User: A lone tryptophan stands out at the binding site of this target, a plasmid stabilization protein from Niveispirillum. I have an antibody Fv to go with it.

Target: MPIAMKVVWRPAALADLSRLISHIAMDNPSAAARLSRRLRQAAENLPIFPYKGRVGAIPDTRELVTVQPYIIVYKVVPDENSLDVLRVWHAAQSRQEVD

Starting Fv: VH: EVQLLESGGGLVQPGGSLRLSCAASGFTFSSRAMNWVRQAPGKGLEWVSSISSDGGTTYYADSLKGRFTISRDNSKNTLYLQMNSLRAEDTAVYYCARDRKIDFDIWGQGTLVTVSS VL: QSVLTQPPSASGTPGQRVTISCTGTSSDIGGLGDVSWYQQLPGTAPKLLIYGNSERASGVPNRFSGSKSGTSASLAISGLRSEDFADYYCGTLLFDTRRRVFGGGTRLEIK

Modelled complex:
Amino acid sequence: MPIAMKVVWRPAALADLSRLISHIAMDNPSAAARLSRRLRQAAENLPIFPYKGRVGAIPDTRELVTVQPYIIVYKVVPDENSLDVLRVWHAAQSRQEVD
Amino acid sequence: EVQLLESGGGLVQPGGSLRLSCAASGFTFSSRAMNWVRQAPGKGLEWVSSISSDGGTTYYADSLKGRFTISRDNSKNTLYLQMNSLRAEDTAVYYCARDRKIDFDIWGQGTLVTVSS
Amino acid sequence: QSVLTQPPSASGTPGQRVTISCTGTSSDIGGLGDVSWYQQLPGTAPKLLIYGNSERASGVPNRFSGSKSGTSASLAISGLRSEDFADYYCGTLLFDTRRRVFGGGTRLEIK
């Protein structure tokens, strides 16, 4: 069997996830934990079909939208057999509005 | 060894056109997104344009959109920049650069474009 | 003007430690995205020094280090040598504007 791609979370993506989860946990810690698990699992499953996300706005990136309303931005790096998670954000927010 | 070599720079009058080339070697060119970055004399680095590894998606700095066209020929391991309607402020050294992932790990030596009457 | 602010110059003497800052005006989730640092020796092309905020590129001595806190990143150079005379640029990828941006550059002088 071919070796599955390694899923690598970049520091910015980990920071995004932490910010999103902390925001929810203020009111609902169980929902925050469930969301964290869903987002992590969705990213870890990407090597099964690495290109299933839609084409991203950054060169050679894709956007996974299956855990609505959240978007996982990732890049497939075939010559390193890796898949890098670059950012995670809420689809309803302008990226400019997250400060 | 990984190398990028730009060519096609030179002196051109305002309103003119120029096509830059960047020859790549030592890596699988078709697996990497590629970029143009320029540097005006005495100034800092400015991103110009990017192209996806398969050539299907292109990206441009807002100030340059419509005048410049990035392209690539993966069978020739070559990146291109077609520059039209050149202005004095386009005078710069133009570098091609390879994506590592979201940063630029290999740079060419650059080619000088001078736009002057 | 640059979205990323760097001091225009810095200086030190051989053997000293110097830091170069890179401050964003914030335009992405969680402040600055992943920060890279580039060295440009006089008359040469830029060279990647640091990626992912703190990871050294291949062949870069460990006297070069990077860090990030909030909307600010730093490049530290310890054990300064005369060959460290160069311009240093920070860079990042802004997801909100979908553009690669560089700081204005810092000229490091070794006295």

How should I read the substitutions?

Reply: All structures and effects on binding here are computed rather than measured, and may be mistaken. Each trial is compared with the working design, the best so far. Antibody residues are marked HC (heavy chain) or LC (light chain) and numbered sequentially along each chain; unmarked residues are the target's.

User: What does proline in place of HC Asp99 do?

Reply: It is predicted to weaken binding greatly. The aspartate, in CDR-H3, forms a salt bridge with Lys75, and the variant has no reliable pose. Proline removes the charge and constrains the backbone, and either could matter.

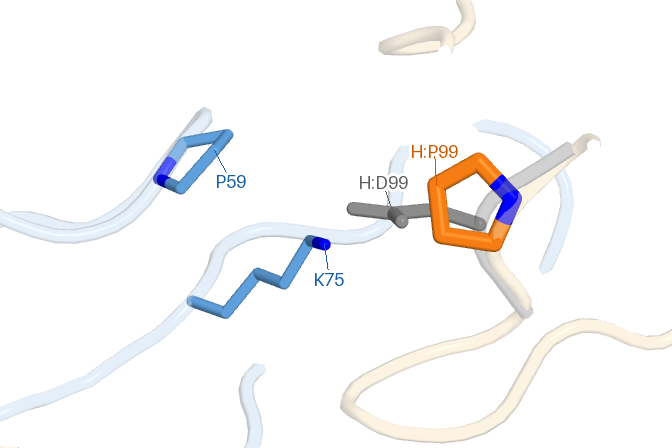
Proline in place of HC Asp99, overlaid on the earlier pose near Pro59 and Lys75, with the old side chain gray, the new orange and target residues blue. Only one of the repeated predictions is pictured each time, with dashes for its possible hydrogen bonds; only those that persist from model to model count as bonds in the text.

User: And tryptophan in place of HC Tyr59, with lysine in place of LC Asn53?

Reply: The calculation strongly disfavors the pair. The CDR-H2 tyrosine lies against Ala57, Ile58 and Pro59 and hydrogen-bonds to that loop's backbone, while the asparagine only grazes Pro11. Losing the hydroxyl is a plausible cause, but the variant cannot be placed confidently and neither substitution is tested alone.

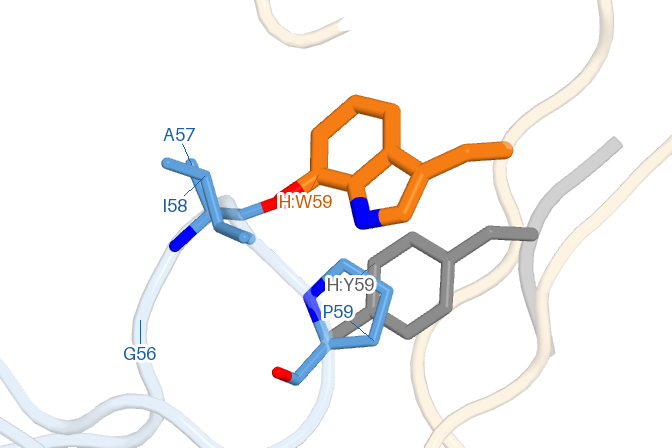
Tryptophan in place of HC Tyr59, beside Gly56, Ala57, Ile58 and Pro59.

User: What about glutamate in place of LC Phe95?

Reply: The predicted effect is strongly negative. This CDR-L3 ring rests on Ile58 and Arg87. No dependable pose emerges with glutamate, which suggests that nonpolar packing matters more here than offering the arginine an opposite charge.

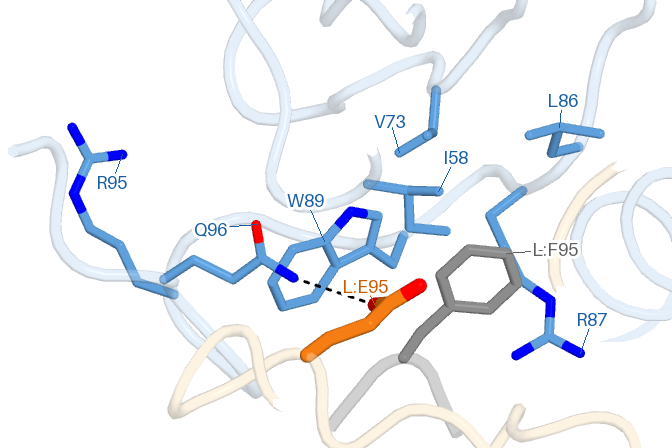
Glutamate in place of LC Phe95, with Ile58, Val73, Leu86, Arg87 and Trp89.

User: Suppose we put proline in place of LC Asp34 and asparagine in place of LC Phe95?

Reply: Together they are predicted to be very damaging. The CDR-L1 aspartate pairs with Arg10, touches Pro11 and hydrogen-bonds to the Ala12 backbone. Proline cannot copy those polar bonds, and asparagine lacks the ring's surface. Either loss might explain the uncertain pose.

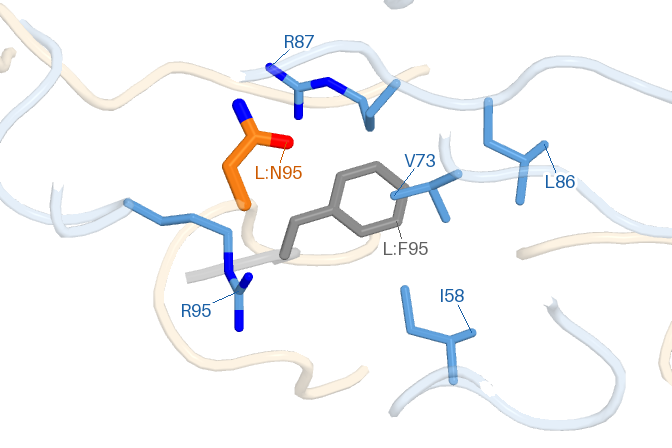
Asparagine in place of LC Phe95, overlaid on the earlier pose near Ile58, Leu86 and Arg87.

User: How about lysine in place of HC Ser50 and glutamate in place of HC Asp99?

Reply: These are predicted to impair binding severely. The small serine sits against Pro59, where lysine may not fit. Glutamate keeps the charge facing Lys75, but with a longer reach. With no trustworthy pose, the causes stay unresolved.

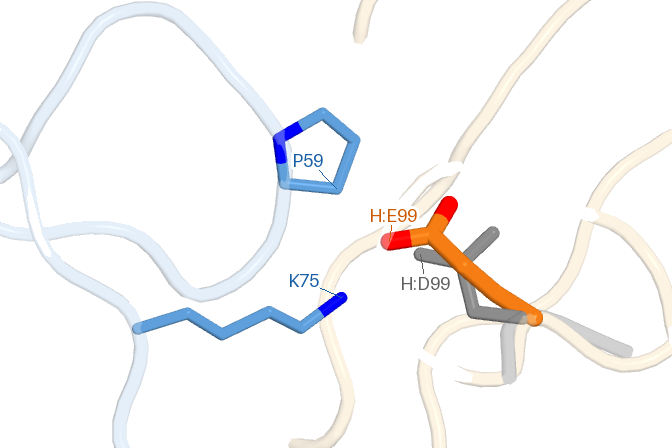
Glutamate in place of HC Asp99, overlaid on the earlier pose near Pro59 and Lys75.

User: Methionine in place of LC Arg98?

Reply: It is heavily disfavored by the calculation, which finds no convincing pose. The CDR-L3 arginine merely leans on Ala57, something methionine could seemingly do too, so the contacts leave this unexplained.

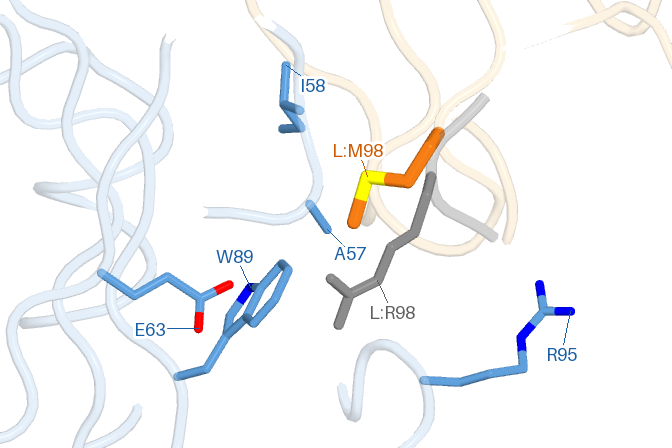
Methionine in place of LC Arg98, with Ala57, Ile58 and Glu63.

User: What happens with glutamine in place of LC Leu93?

Reply: It is predicted to strengthen binding greatly and enters the working design. Both side chains touch Ile58, but LC Phe95 now also reaches Thr61 and Val73, and HC Lys101 lies against Lys75. Glutamine may help CDR-L3 settle, though its own contact does not explain the gain.

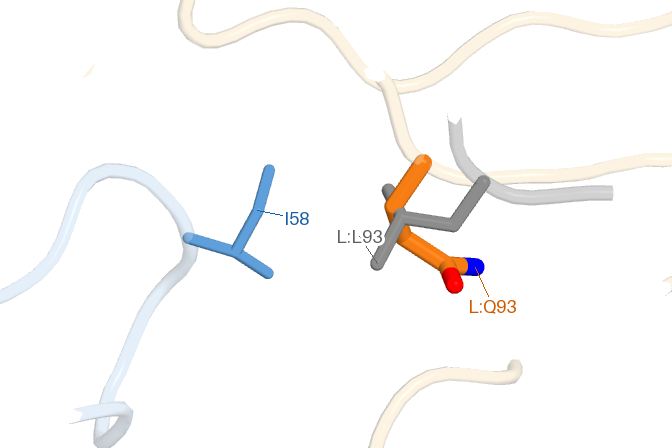
Glutamine in place of LC Leu93, beside Ile58.

User: And arginine in place of HC Lys101?

Reply: The predicted effect is neutral, so lysine stays. Either residue at this CDR-H3 position rests on Val77 and forms salt bridges with Glu80 and Asp84. Arginine also bonds to Lys75 through the backbone, but a long, positive side chain seems to be what counts.

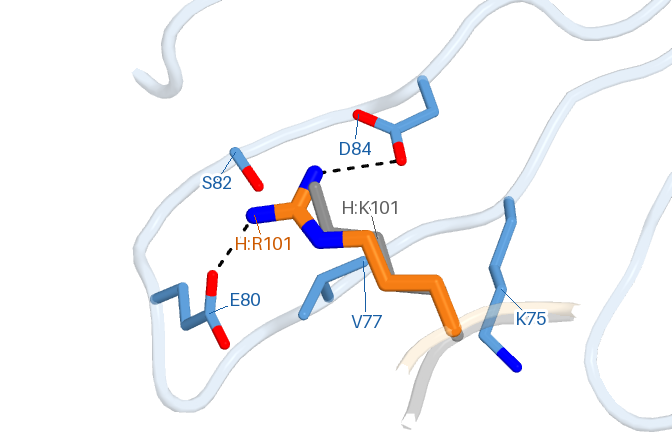
Arginine in place of HC Lys101, among Lys75, Val77, Glu80, Ser82 and Asp84.

User: What of serine in place of LC Asp34, with tyrosine in place of LC Phe95?

Reply: Binding is predicted to weaken sharply, and the pose becomes unreliable. Serine gives up the salt bridge to Arg10. Tyrosine adds a hydroxyl to a ring now surrounded by Ile58, Thr61, Val73, Leu86, Arg87 and Trp89, where it may be hard to accommodate. Either could be responsible.

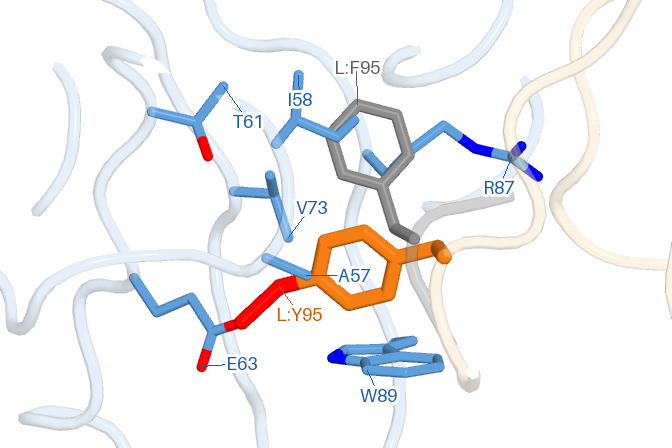
Tyrosine in place of LC Phe95, with Ile58, Thr61, Val73, Arg87 and Trp89.

User: Tryptophan in place of LC Arg98?

Reply: This is predicted to be highly damaging, although tryptophan keeps the Ala57 contact and adds Gly56. Like methionine, it removes a positive, hydrogen-bonding group, which may matter in a way the contacts do not reveal.

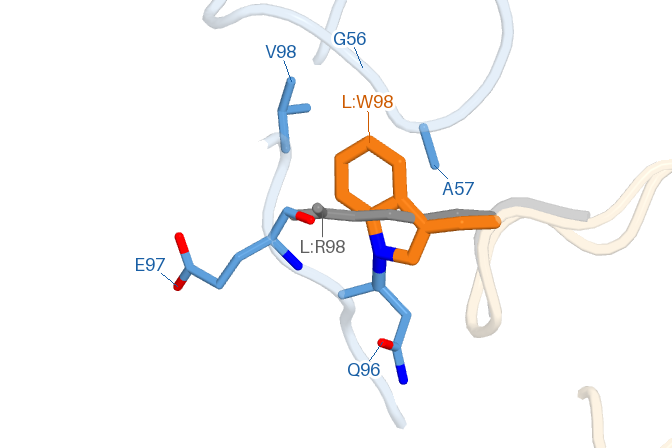
Tryptophan in place of LC Arg98, near Gly56 and Ala57.

User: How do threonine in place of HC Ile102 and tryptophan in place of LC Gly52 fare?

Reply: Their predicted effect is strongly negative. Threonine still touches Leu86. In CDR-L2, where glycine only brushes Arg10 and Pro11, tryptophan presses on Val8, Arg10 and Asp84. The antibody shifts, gaining salt bridges but losing contacts with Ile58, Pro59 and Thr61. The added bulk may displace it, though threonine could contribute.

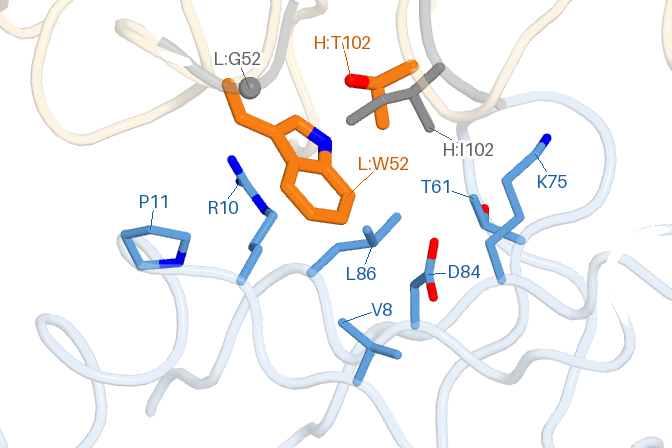
Tryptophan in place of LC Gly52 and threonine in place of HC Ile102, with Val8, Arg10, Asp84 and Leu86.

User: And asparagine in place of HC Ser31, plus serine in place of LC Asp96?

Reply: The pair is favored by the calculation, and both join the working design. Asparagine preserves the CDR-H1 hydrogen bond to Asp79. The new serine gives up the aspartate's contact with Arg95 and just skims Trp89 and Gln96. Elsewhere, LC Ile29 meets Ser94, and HC Asp99 regains a salt bridge to Lys75 that had lapsed. The benefit may be indirect and cannot be assigned to either substitution.

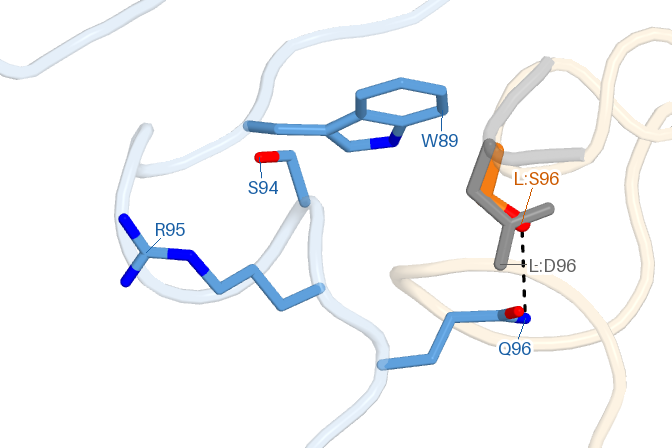
Serine in place of LC Asp96, near Trp89, Ser94, Arg95 and Gln96.

User: Glycine in place of HC Asp99, with aspartate in place of LC Phe95?

Reply: The calculation disfavors this by a wide margin and settles on no firm pose. Glycine cannot pair with Lys75, and aspartate puts a charge where the ring covers Ile58, Val73 and Leu86. Both losses echo earlier single substitutions.

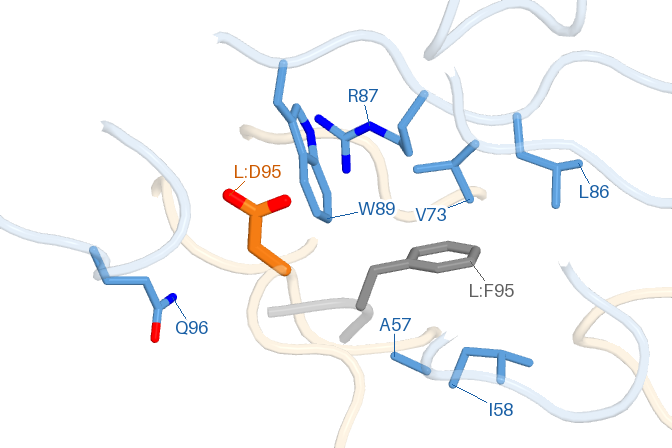
Aspartate in place of LC Phe95, overlaid on the earlier pose near Ile58, Val73, Leu86 and Trp89.

User: What about arginine in place of HC Lys101, this time with proline in place of LC Ile29?

Reply: They are predicted to improve binding, and both carry forward. Arginine keeps the Asp84 salt bridge, only packs against Glu80, and adds a hydrogen bond to Ser82. Proline retains isoleucine's contacts with Trp89, Gln93 and Ser94, and its backbone bonds to Trp89 as well as Arg87. It may steady CDR-L1. Arginine's earlier neutrality points toward proline, but proline is never tested alone.

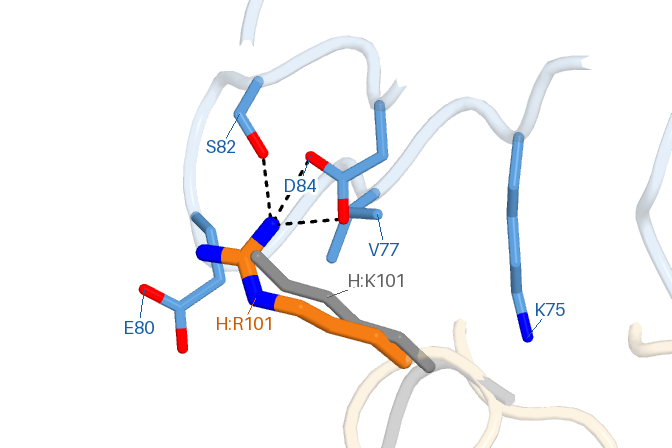
Arginine in place of HC Lys101, with Lys75, Val77, Glu80, Ser82 and Asp84.

User: Serine in place of HC Thr57?

Reply: It is predicted to be tolerated, without a gain, so threonine remains. Dropping the methyl group loosens the CDR-H2 contact with Val55, which apparently contributes little.

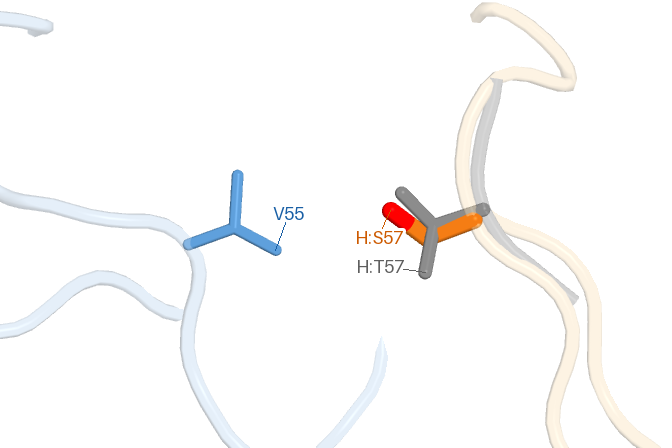
Serine in place of HC Thr57, beside Val55.

User: And that serine together with phenylalanine in place of LC Arg100?

Reply: Predicted binding is essentially unchanged, and neither is adopted. The CDR-L3 arginine lies against Ile58 and Pro59, whereas neither new residue holds a lasting target contact. Hydrogen bonds to Asp79 and Gly56 disappear, perhaps offset by a new salt bridge from HC Arg32 to Glu80.

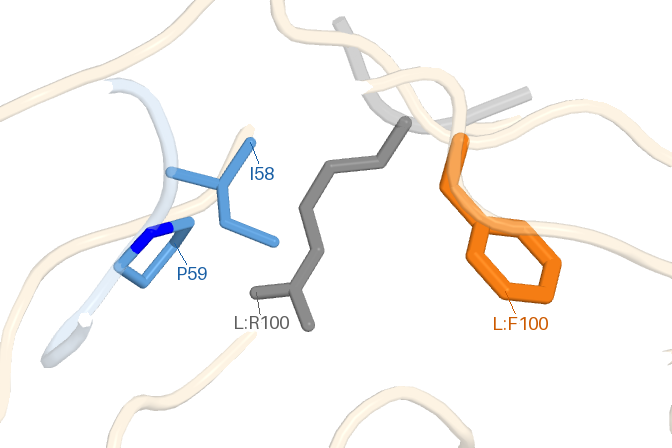
Phenylalanine in place of LC Arg100, near Ile58 and Pro59.

User: What do tyrosine in place of HC Ala33 and glycine in place of LC Asp28 do?

Reply: They are predicted to impair binding substantially. Alanine's backbone hydrogen bond to Asp60 gives way to tyrosine packing. HC Ser53 also loses its bonds to Asp60, and HC Asp99 ends up close to that like charge. Crowding seems likely, but glycine's loss of the aspartate's contact with Trp89 may also count.

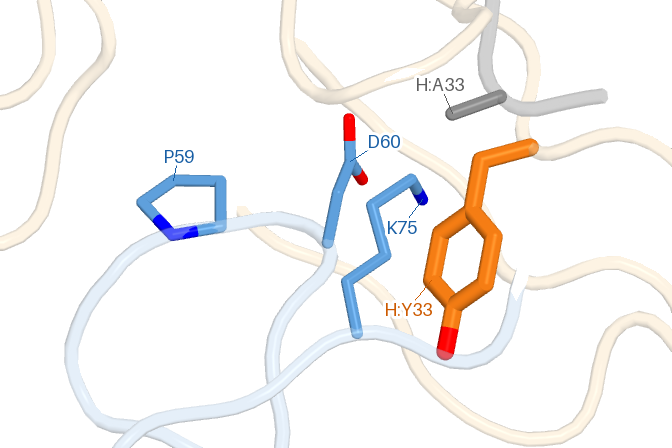
Tyrosine in place of HC Ala33, with Pro59, Asp60 and Lys75.

User: Isoleucine in place of LC Thr97?

Reply: The calculation is indifferent, so threonine stays. Neither side chain engages the target consistently, and a new salt bridge between LC Asp28 and Arg87 brings no evident benefit.

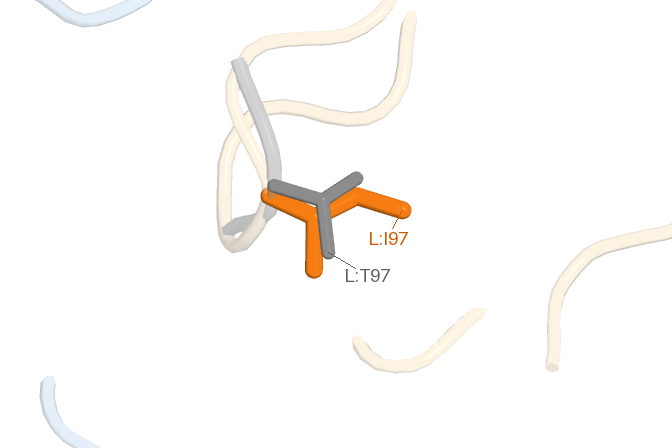
Isoleucine in place of LC Thr97, with no target residue close enough to draw.

User: Which design comes out best overall?

Reply: The one carrying HC Asn31 and Arg101 with LC Pro29, Gln93 and Ser96. It is predicted to bind far better than the start, through a confidently modelled interface.

Its sequence: VH: EVQLLESGGGLVQPGGSLRLSCAASGFTFSNRAMNWVRQAPGKGLEWVSSISSDGGTTYYADSLKGRFTISRDNSKNTLYLQMNSLRAEDTAVYYCARDRRIDFDIWGQGTLVTVSS VL: QSVLTQPPSASGTPGQRVTISCTGTSSDPGGLGDVSWYQQLPGTAPKLLIYGNSERASGVPNRFSGSKSGTSASLAISGLRSEDFADYYCGTQLFSTRRRVFGGGTRLEIK

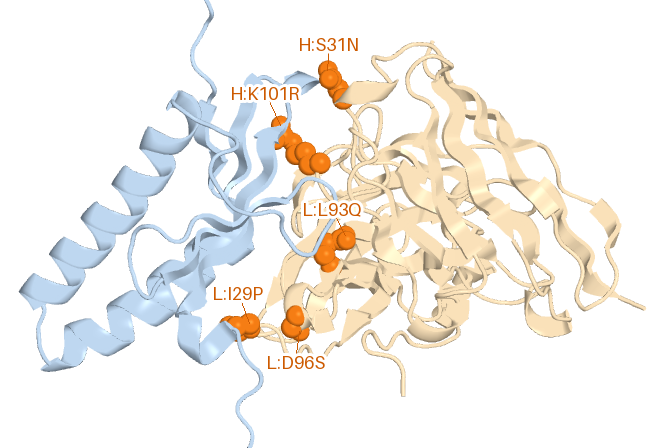
The whole final complex, target pale blue and antibody pale orange, with side chains that differ from the start as orange spheres.

User: So what does this target want from a binder?

Reply: The predictions favor phenylalanine at LC 95, covering Ile58, Val73, Leu86, Arg87 and Trp89, supported by glutamine rather than leucine at LC 93. They favor matched charges: aspartate at HC 99 for Lys75, and lysine or arginine at HC 101 for Asp84. Arginine is preferred at LC 98, for unclear reasons.

Evidence from paired substitutions is less certain. It supports tyrosine at HC 59 along the Gly56 to Pro59 loop, aspartate at LC 34 beside Pro11 and Ala12, and proline at LC 29 against Trp89. HC 57, LC 97 and LC 100 appear more forgiving.

The predictions argue against polar or charged replacements for LC Phe95, and probably against bulk at HC 33, HC 50 and LC 52, where small residues seem to let the antibody sit close to the target.